Designing a minibinder against the sheet face of CyaY

The face of a beta sheet poses an awkward chemical problem. It offers little depth, and its exposed hydrophobic side chains lie among polar and charged groups that are already well solvated. A binder has to cover the former while compensating the latter for the water they lose. Here that surface belonged to CyaY, an iron-sulfur cluster assembly protein from Gammaproteobacteria.

Target sequence: MKDHEYHALVDAFFQYVEDTIDESYPDIDCERAGGILTLVFENKTKVILNKQEPLHQIWVATRENGYHFELQGEQWTDNRFGLEIKALLGKACSDQSGEPVTFP

The starting design was a helical minibinder of 71 residues: DKELTEEELKELKKKFKSIGGEPSVEVLSLKHMAKSLKFSLEDMSKKGNVSKETIEKYRKAYEFVMKKLNQ

Backbone model:
């Protein structure tokens, strides 16, 4: 995968996350700064997604853990736990917001 | 977990910026960050297609974090 292809895929995914939050979860704030997307919850905890270009990965930090997602086929999959990124984000956002959050 | 000073946080962000991203230091503890960096170094060694320059940048970040943990 070329670097520009990596950036295109990740930027589209970050936009999808932002759009989902903005449309459906108004109590969660999204903040985007370059290669970092930050979700801020009412309890002041955060979920942070950041680009790791040299590895073509997305790193996600939650209250509980850090995850390293890499593209495996058509899915972003964490290379330590085998979780799919939308499932992980749904669980972390649900835990930290106190309401059910899904990323269809 | 030890809190980073403003100067230490700036230095950590600088080290990670050189590898194309910033660590999520506002959320991750130093202990968690060390585990993440160590796992990444092991993964890069296993894959064998990552440049020595990139590996060294991650190693320097790992050593910085470990040094702070051991103070």
């Amino acid at each position: 995968m070329k670097d520009h292809e990596y950036h295109a895929l990740v930027d589209a995914f970050f936009q999808y996350v932002e759009d989902t939050i903005d449309e459906s979860y108004p109590d969660i704030d999204c903040e985007r700064a370059g290669g970092i997307l930050t979700l801020v919850f009412e309890n002041k905890t955060k979920v942070i997604l950041n680009k790791q270009e040299p590895l073509h990965q997305i790193w996600v930090a939650t209250r509980e853990n850090g995850y390293h997602f890499e593209l495996q086929g058509e899915q972003w999959t964490d290379n330590r736990f085998g979780l799919e990124i939308k499932a992980l984000l749904g669980k972390a956002c649900s835990d930290q917001s106190g309401e059910p959050v899904t990323f269809p | 977990d030890k809190e980073l000073t403003e100067e230490e946080l700036k230095e950590l962000k600088k080290k990670f910026k050189s590898i194309g991203g910033e660590p999520s230091v506002e959320v991750l503890s130093l202990k968690h960050m060390a585990k993440s960096l160590k796992f990444s170094l092991e993964d890069m060694s296993k894959k064998g297609n990552v440049s020595k320059e990139t590996i060294e940048k991650y190693r320097k970040a790992y050593e910085f974090v470990m040094k702070k943990l051991n103070q």

All structures and changes in binding described here came from computation, not from measurement. Each round applied edits to the parent, meaning the best design up to that point. Edited residues always belong to the binder, and target residues are marked as CyaY's.

Round 1 combined Val27Ala, in a loop, with Asp43Val, in helix 2. The starting design had no reliable placement on CyaY, so neither old residue had assignable contacts. Predicted binding was weaker. Trimming a hydrophobic side chain and removing a charge left the placement unresolved.

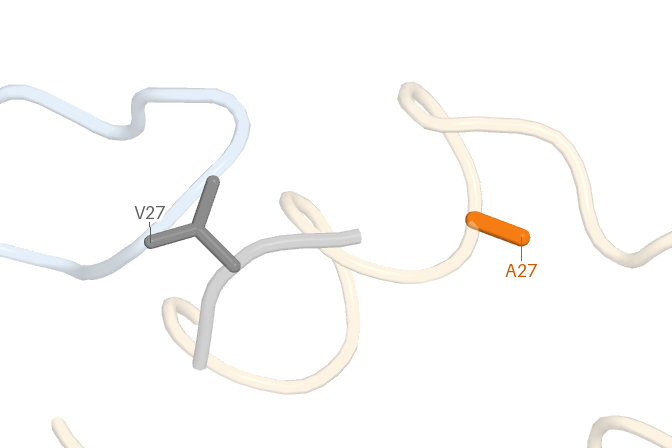
Val27Ala, with the old binder overlaid on the new pose, the old side chain gray and the new one orange; CyaY residues, blue in close-ups, are too distant to appear here. The close-ups each come from a single predicted structure, whose polar contacts are dashed; the text follows the consensus of the predictions, so the two can differ.

Round 2 tried Val27Asn with Tyr58Thr in helix 3, again at positions without known partners. The modelled interface deteriorated. With no dependable pose, the effect of a more polar loop could not be separated from the loss of an aromatic ring.

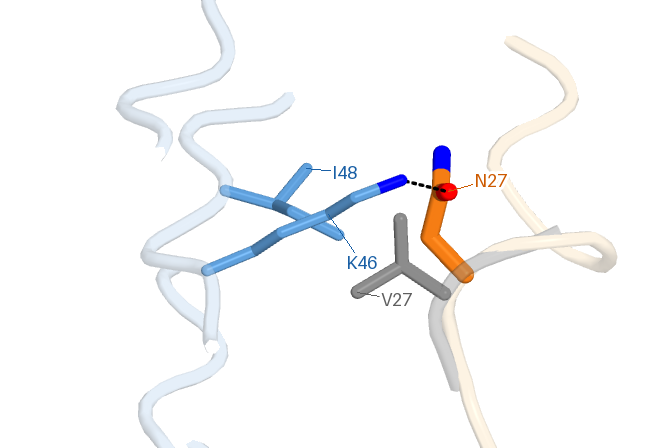
Val27Asn near CyaY Lys46 and Ile48, with the old binder overlaid on the new pose.

In round 3, Gly20Pro restricted a loop backbone and Ser36Met lengthened a helix 2 side chain. Predicted binding came out weaker. This variant also lacked a settled position, so contacts offered no explanation.

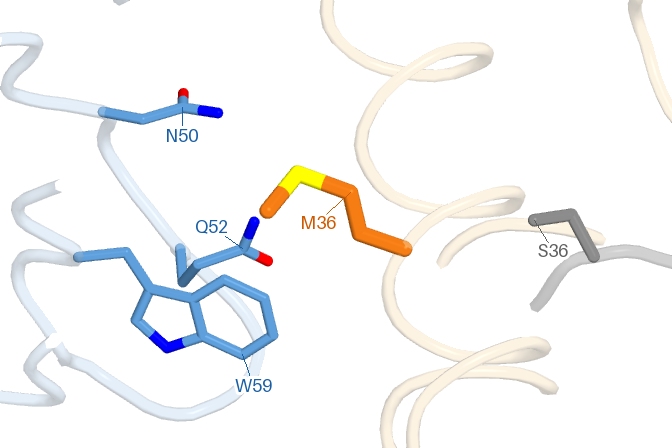
Ser36Met near CyaY Asn50, Gln52 and Trp59, with the old binder overlaid on the new pose.

Round 4 paired the loop edit Gly21Ala with two new charges on helix 2, Leu37Lys and Ser40Asp. The modelled interface deteriorated, and its geometry remained too uncertain to say whether either charge faced the target.

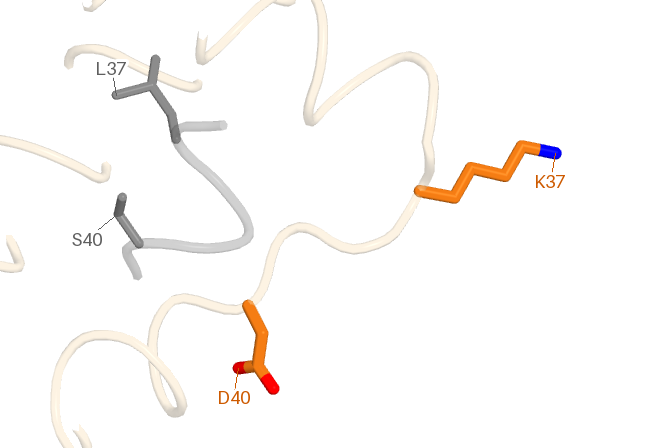
Ser40Asp and Leu37Lys, with the old binder overlaid on the new pose and no CyaY residue near enough to draw.

Round 5 made the loop more acidic with Gly21Asp and helix 2 more hydrophobic with His32Leu. The result was weaker predicted binding, still without a trustworthy pose to interpret.

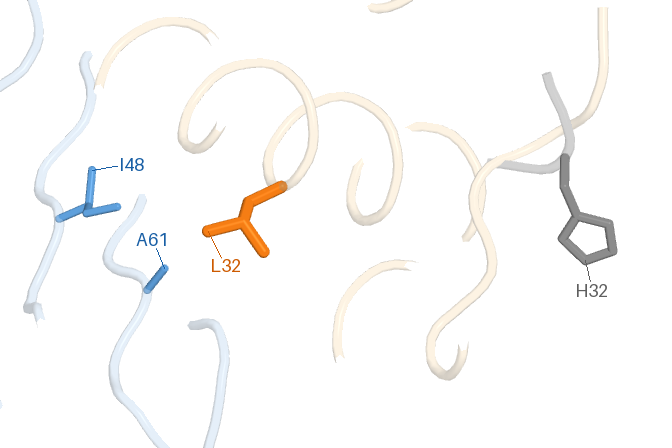
His32Leu near CyaY Ile48 and Ala61, with the old binder overlaid on the new pose.

Round 6 rearranged the aromatic and acidic groups along one side of helix 2 through Ser36Phe, Phe39Glu and Asp43Ser. Predicted binding was essentially unchanged. No clear placement emerged, and the starting design remained the parent.

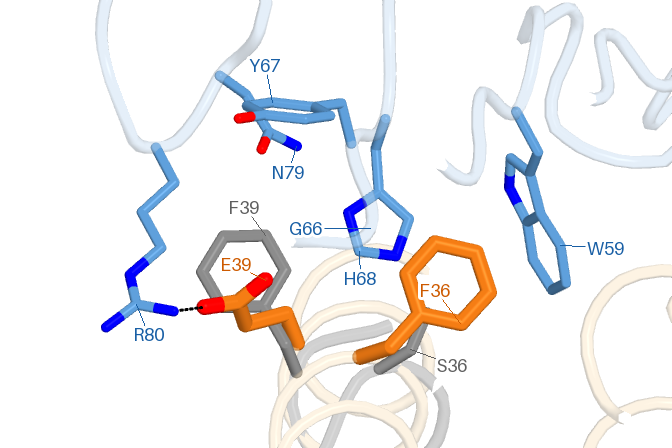
Phe39Glu and Ser36Phe with CyaY Trp59, His68, Asn79 and Arg80.

Round 7 brought together two loop edits, Glu22Asp and Val50Asn, and Tyr58Asp in helix 3. The modelled interface deteriorated. Losing two largely nonpolar side chains may have mattered, but there were no reliable contacts to support that idea.

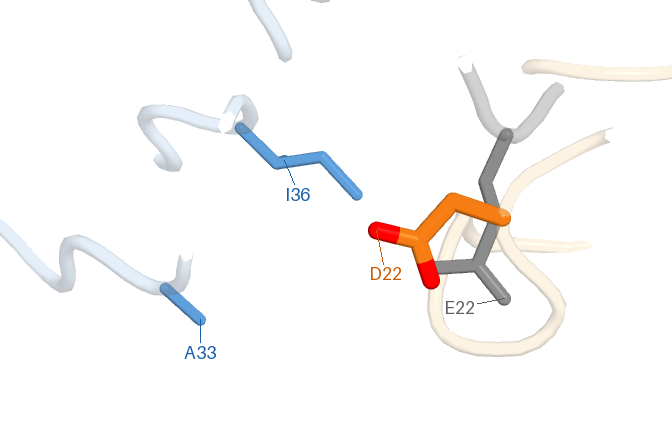
Glu22Asp with CyaY Ala33 and Ile36.

Round 8 introduced Gly21Ile in the loop, with Phe39Trp and Met44Glu in helix 2, none of which had an established partner. The modelled interface improved, and the binder took up a credible position. Trp39 lay against CyaY His68 and Arg80, Glu44 rested on CyaY Leu55, and Ile21 grazed CyaY Gln52. The broad indole plausibly helped seat the helix, since it can stack with histidine and arginine, although no edit was tested alone. All three were carried forward.

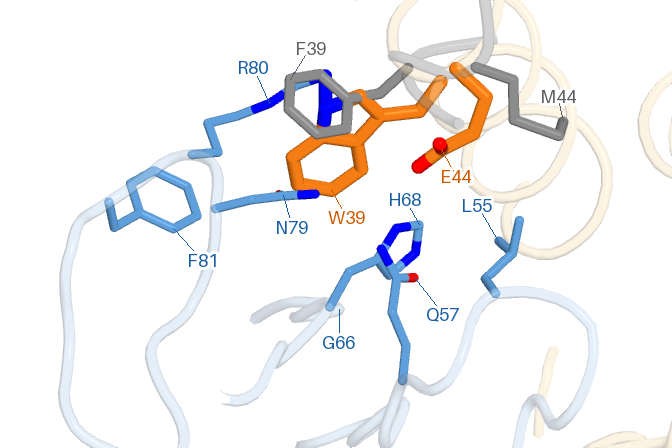
Phe39Trp and Met44Glu with CyaY Leu55, Gln57, His68 and Arg80.

Round 9 tested Ile21Leu, Trp39Asp and Thr54Ser. The old residues had, respectively, brushed CyaY Gln52, covered CyaY His68 and Arg80, and leaned from helix 3 onto CyaY Pro54. Predicted binding was much weaker, and the defined pose disappeared. Shrinking two packing side chains at once may have been too much for this parent, but the loss could not be pinned on one edit.

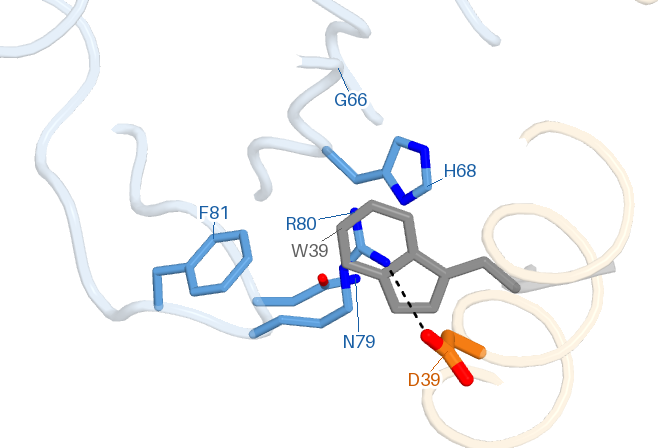
Trp39Asp with CyaY His68, Asn79 and Arg80.

Round 10 combined Ile21Leu with Asp43Glu and Lys47Glu in helix 2. Asp43 had been in marginal contact with CyaY Asn79, while Lys47 formed a salt bridge with CyaY Glu70. The modelled interface deteriorated sharply, leaving no reliable placement. The charge reversal was the natural suspect, because it would turn attraction to that glutamate into repulsion.

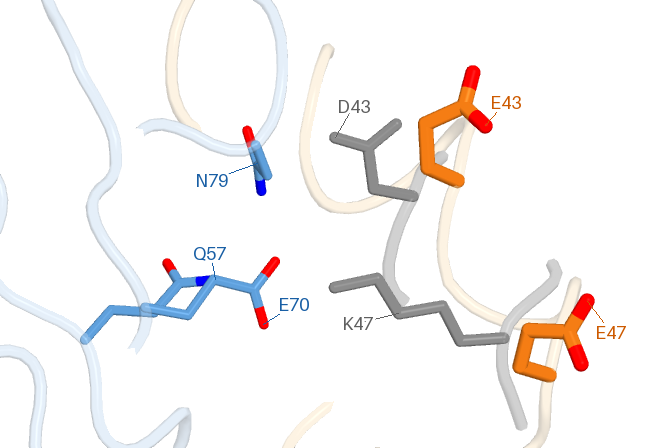
Asp43Glu and Lys47Glu near CyaY Gln57, Glu70 and Asn79, with the variant overlaid on the parent's pose.

Round 11 paired Ile21Leu with Glu44Met, restoring methionine where glutamate had met CyaY Leu55. Predicted binding held about level, so the parent stayed. Met44 kept that contact, Leu21 had no lasting partner, and the binder shifted, losing hydrogen bonds to CyaY Asn50 and Gln52 and packing against CyaY Ile48. Unless opposing effects cancelled, neither edit mattered much, which pointed to the companions of Ile21Leu in the previous two rounds.

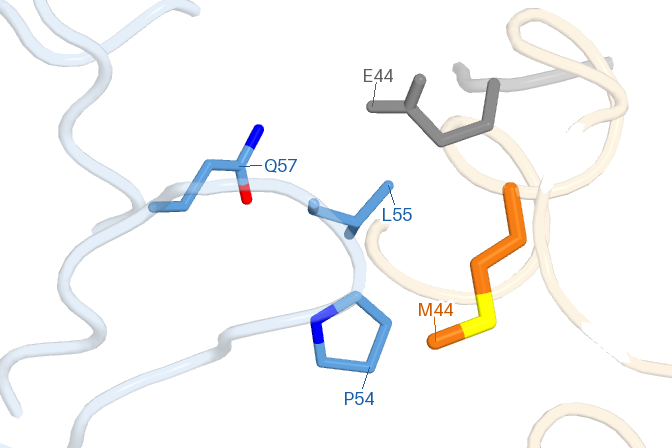
Glu44Met with CyaY Pro54, Leu55 and Gln57.

Round 12 made Trp39Asp and Lys47Arg, replacing the ring against CyaY His68 and Arg80 and the lysine paired with CyaY Glu70. Predicted binding became much stronger. Arg47 kept the salt bridge, and the binder moved so that Asp39, Glu42 and Asp43 all paired with CyaY Arg80. This acidic cluster probably outweighed the costs: binder Lys35 approached the same arginine, Ser24 lost its hydrogen bond to CyaY Asn50, and Val27 left CyaY Lys46 and Ile48. Since Trp39Asp had also been part of round 9, its value apparently depended on the surrounding edits. Both edits entered the parent.

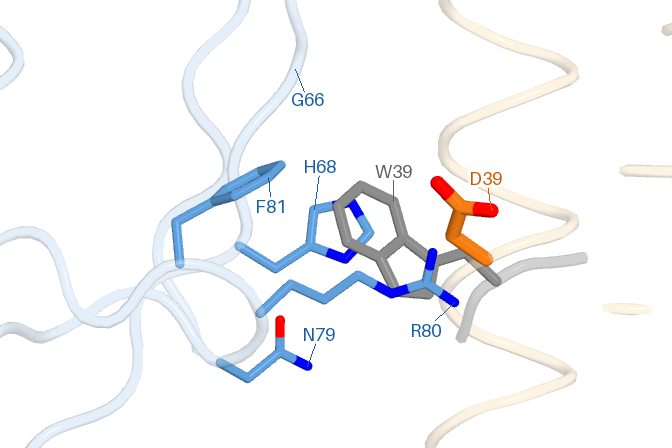
Trp39Asp with CyaY Gly66, His68, Asn79, Arg80 and Phe81.

Round 13 changed the loop through Pro23Glu and Ser24Thr. Pro23 had skimmed CyaY Ile36 and Asn50, and Ser24 had just reached the latter. The modelled interface deteriorated greatly. Glu23 still brushed CyaY Ile36, Thr24 brushed CyaY Asn50, and an unfavorable approach of binder Glu44 to CyaY Glu70 even disappeared. The contacts therefore did not explain the loss, though proline may have been holding the loop in shape.

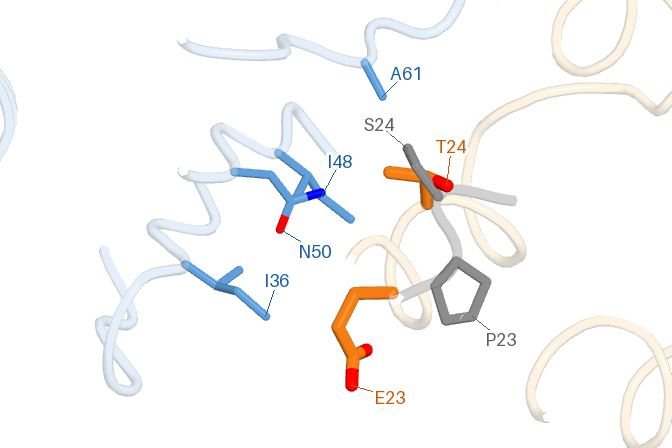
Pro23Glu and Ser24Thr near CyaY Ile36, Ile48 and Asn50, with the old binder overlaid on the new pose.

In round 14, Ser36Lys and Ser40Ile replaced two helix 2 serines that sat against CyaY Trp59. Predicted binding was far weaker, and the binder could no longer be placed with confidence. Lysine might have buried an unpaired charge, or the branched isoleucine might have crowded the ring. Neither edit was kept.

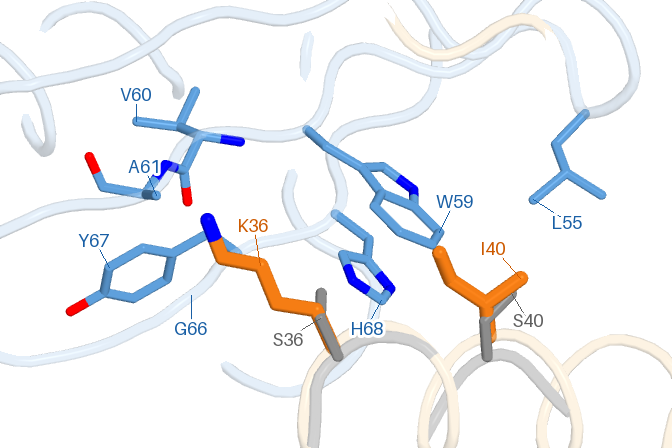
Ser36Lys and Ser40Ile near CyaY Trp59, Gly66 and His68, with the variant overlaid on the parent's pose.

Round 15 tried Ile19Phe, Glu22Ser and Ser36Met. Ile19, in helix 1, had no persistent target contact, Glu22 lightly touched CyaY Lys51 and Gln52, and Ser36 met CyaY Trp59. The modelled interface improved. Met36 extended across CyaY Trp59, Gly66 and His68, and its backbone hydrogen-bonded to that histidine. Ser22 bonded to the backbone of CyaY Lys51, the backbone of Ser24 bonded to CyaY Asn50, and Phe19 found no steady partner. Flexible, uncharged methionine probably filled space that serine left open, although the loop bonds could also explain the gain. In round 3, the same edit had come with Gly20Pro and without an established interface to build on. All three edits were retained.

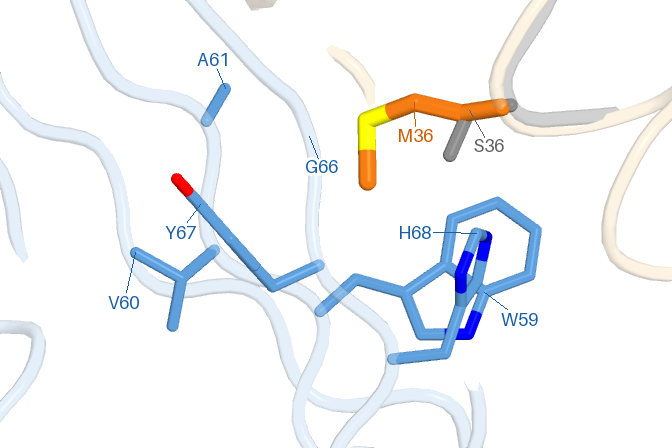
Ser36Met with CyaY Trp59, Gly66 and His68.

Round 16 combined Ser24Asp with Asp39Glu. Ser24 had contacted CyaY Ile36 and Asn50 and the backbone of CyaY Lys51, while Asp39 paired with CyaY Arg80. Stronger predicted binding followed. Asp24 lay against CyaY Gly35 and Ile36, hydrogen-bonding to the glycine backbone. Glu39 kept the salt bridge and also reached CyaY His68. Elsewhere, the backbone of Glu26 took over the bond to CyaY Asn50, and His32 bonded to the backbones of CyaY Thr62 and Asn65. Glutamate's extra methylene may have recovered some of tryptophan's packing while preserving the charge, though the rearranged loop could have mattered as much. This variant became the parent.

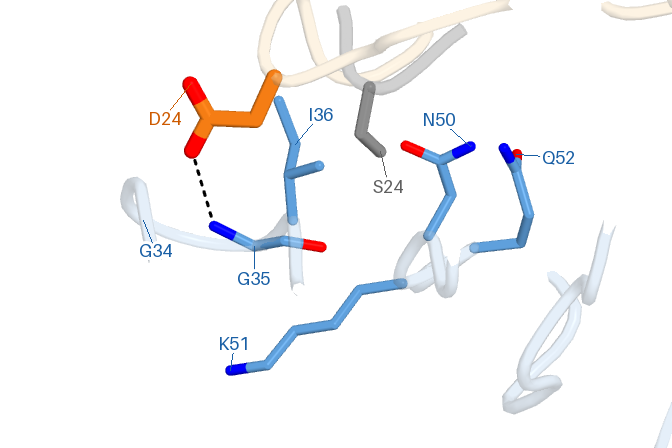
Ser24Asp with CyaY Gly35, Ile36, Asn50 and Lys51.

Round 17 introduced Asp24Gly, Lys35Gly and Tyr58Ile. Asp24 had engaged CyaY Gly35 and Ile36, and Lys35 had hydrogen-bonded to CyaY Asn65. Tyr58 had bonded to CyaY Gln52 while nestling against CyaY Pro54, Leu55 and Trp59. The modelled interface deteriorated severely. Gly24 only grazed CyaY Ile48 and Asn50, binder Gly35 had no stable contact, and Ile58 retained only CyaY Leu55. The binder shifted, gaining loop contacts to CyaY Asn50 and Gln52 but losing others made by Glu26 and Leu28. Lost side-chain interactions were a likely cause, perhaps compounded by glycine destabilizing helix 2.

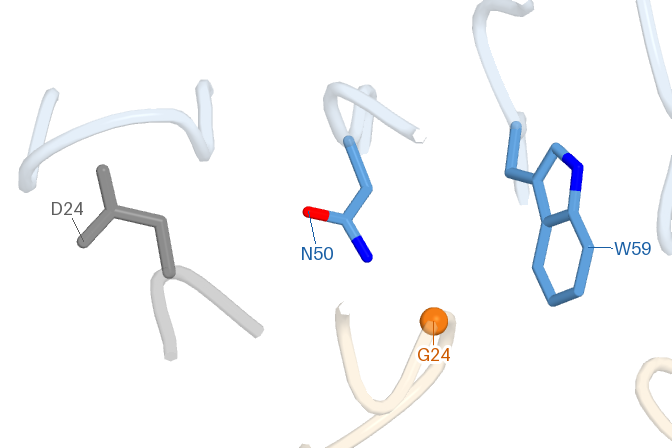
Asp24Gly with CyaY Asn50 and Trp59, the old binder overlaid on the new pose.

The best design overall came from round 16, with a confidently modelled interface and much stronger predicted binding than the start. Its net edits were Ile19Phe, Gly21Ile, Glu22Ser, Ser24Asp, Ser36Met, Phe39Glu, Met44Glu and Lys47Arg.

Final sequence: DKELTEEELKELKKKFKSFGISPDVEVLSLKHMAKMLKESLEDESKRGNVSKETIEKYRKAYEFVMKKLNQ

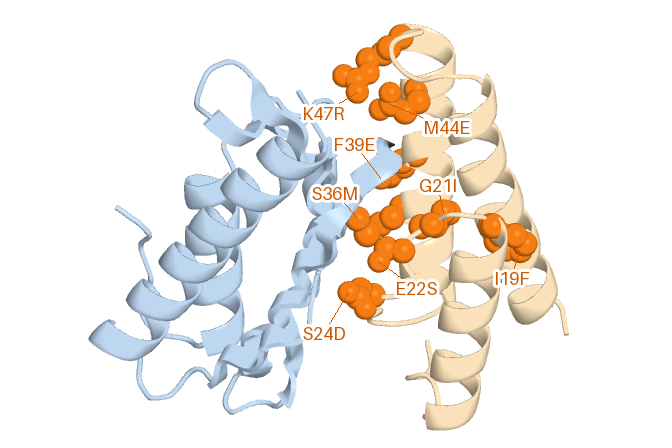
The whole final complex, with CyaY pale blue, the binder pale orange and side chains that differ from the start as orange spheres.

Taken together, the predictions favored a helix 2 that matched the target's charges, with acids at 39, 42 and 43 around CyaY Arg80 and a basic residue at 47 facing CyaY Glu70. Over CyaY Trp59 they favored uncharged side chains, namely a flexible methionine at 36, leucine at 37 and a small serine at 40. On one flank, Tyr58 supplied both a ring and a hydrogen bond, while Val50 and Thr54 covered CyaY Leu55 and Pro54. On the other, Leu28 covered CyaY Ile48 and Ala61, and Asp24, His32 and the backbone of Glu26 supplied hydrogen bonds. Position 44 appeared to accept either glutamate or methionine.

The predictions argued against an acid at 47, lysine at 36 together with isoleucine at 40, the Pro23Glu and Ser24Thr pair, and every tested combination that removed Tyr58. Because edits always came in groups, these preferences applied to combinations, and an edit discarded in one setting could still belong to an improvement in another.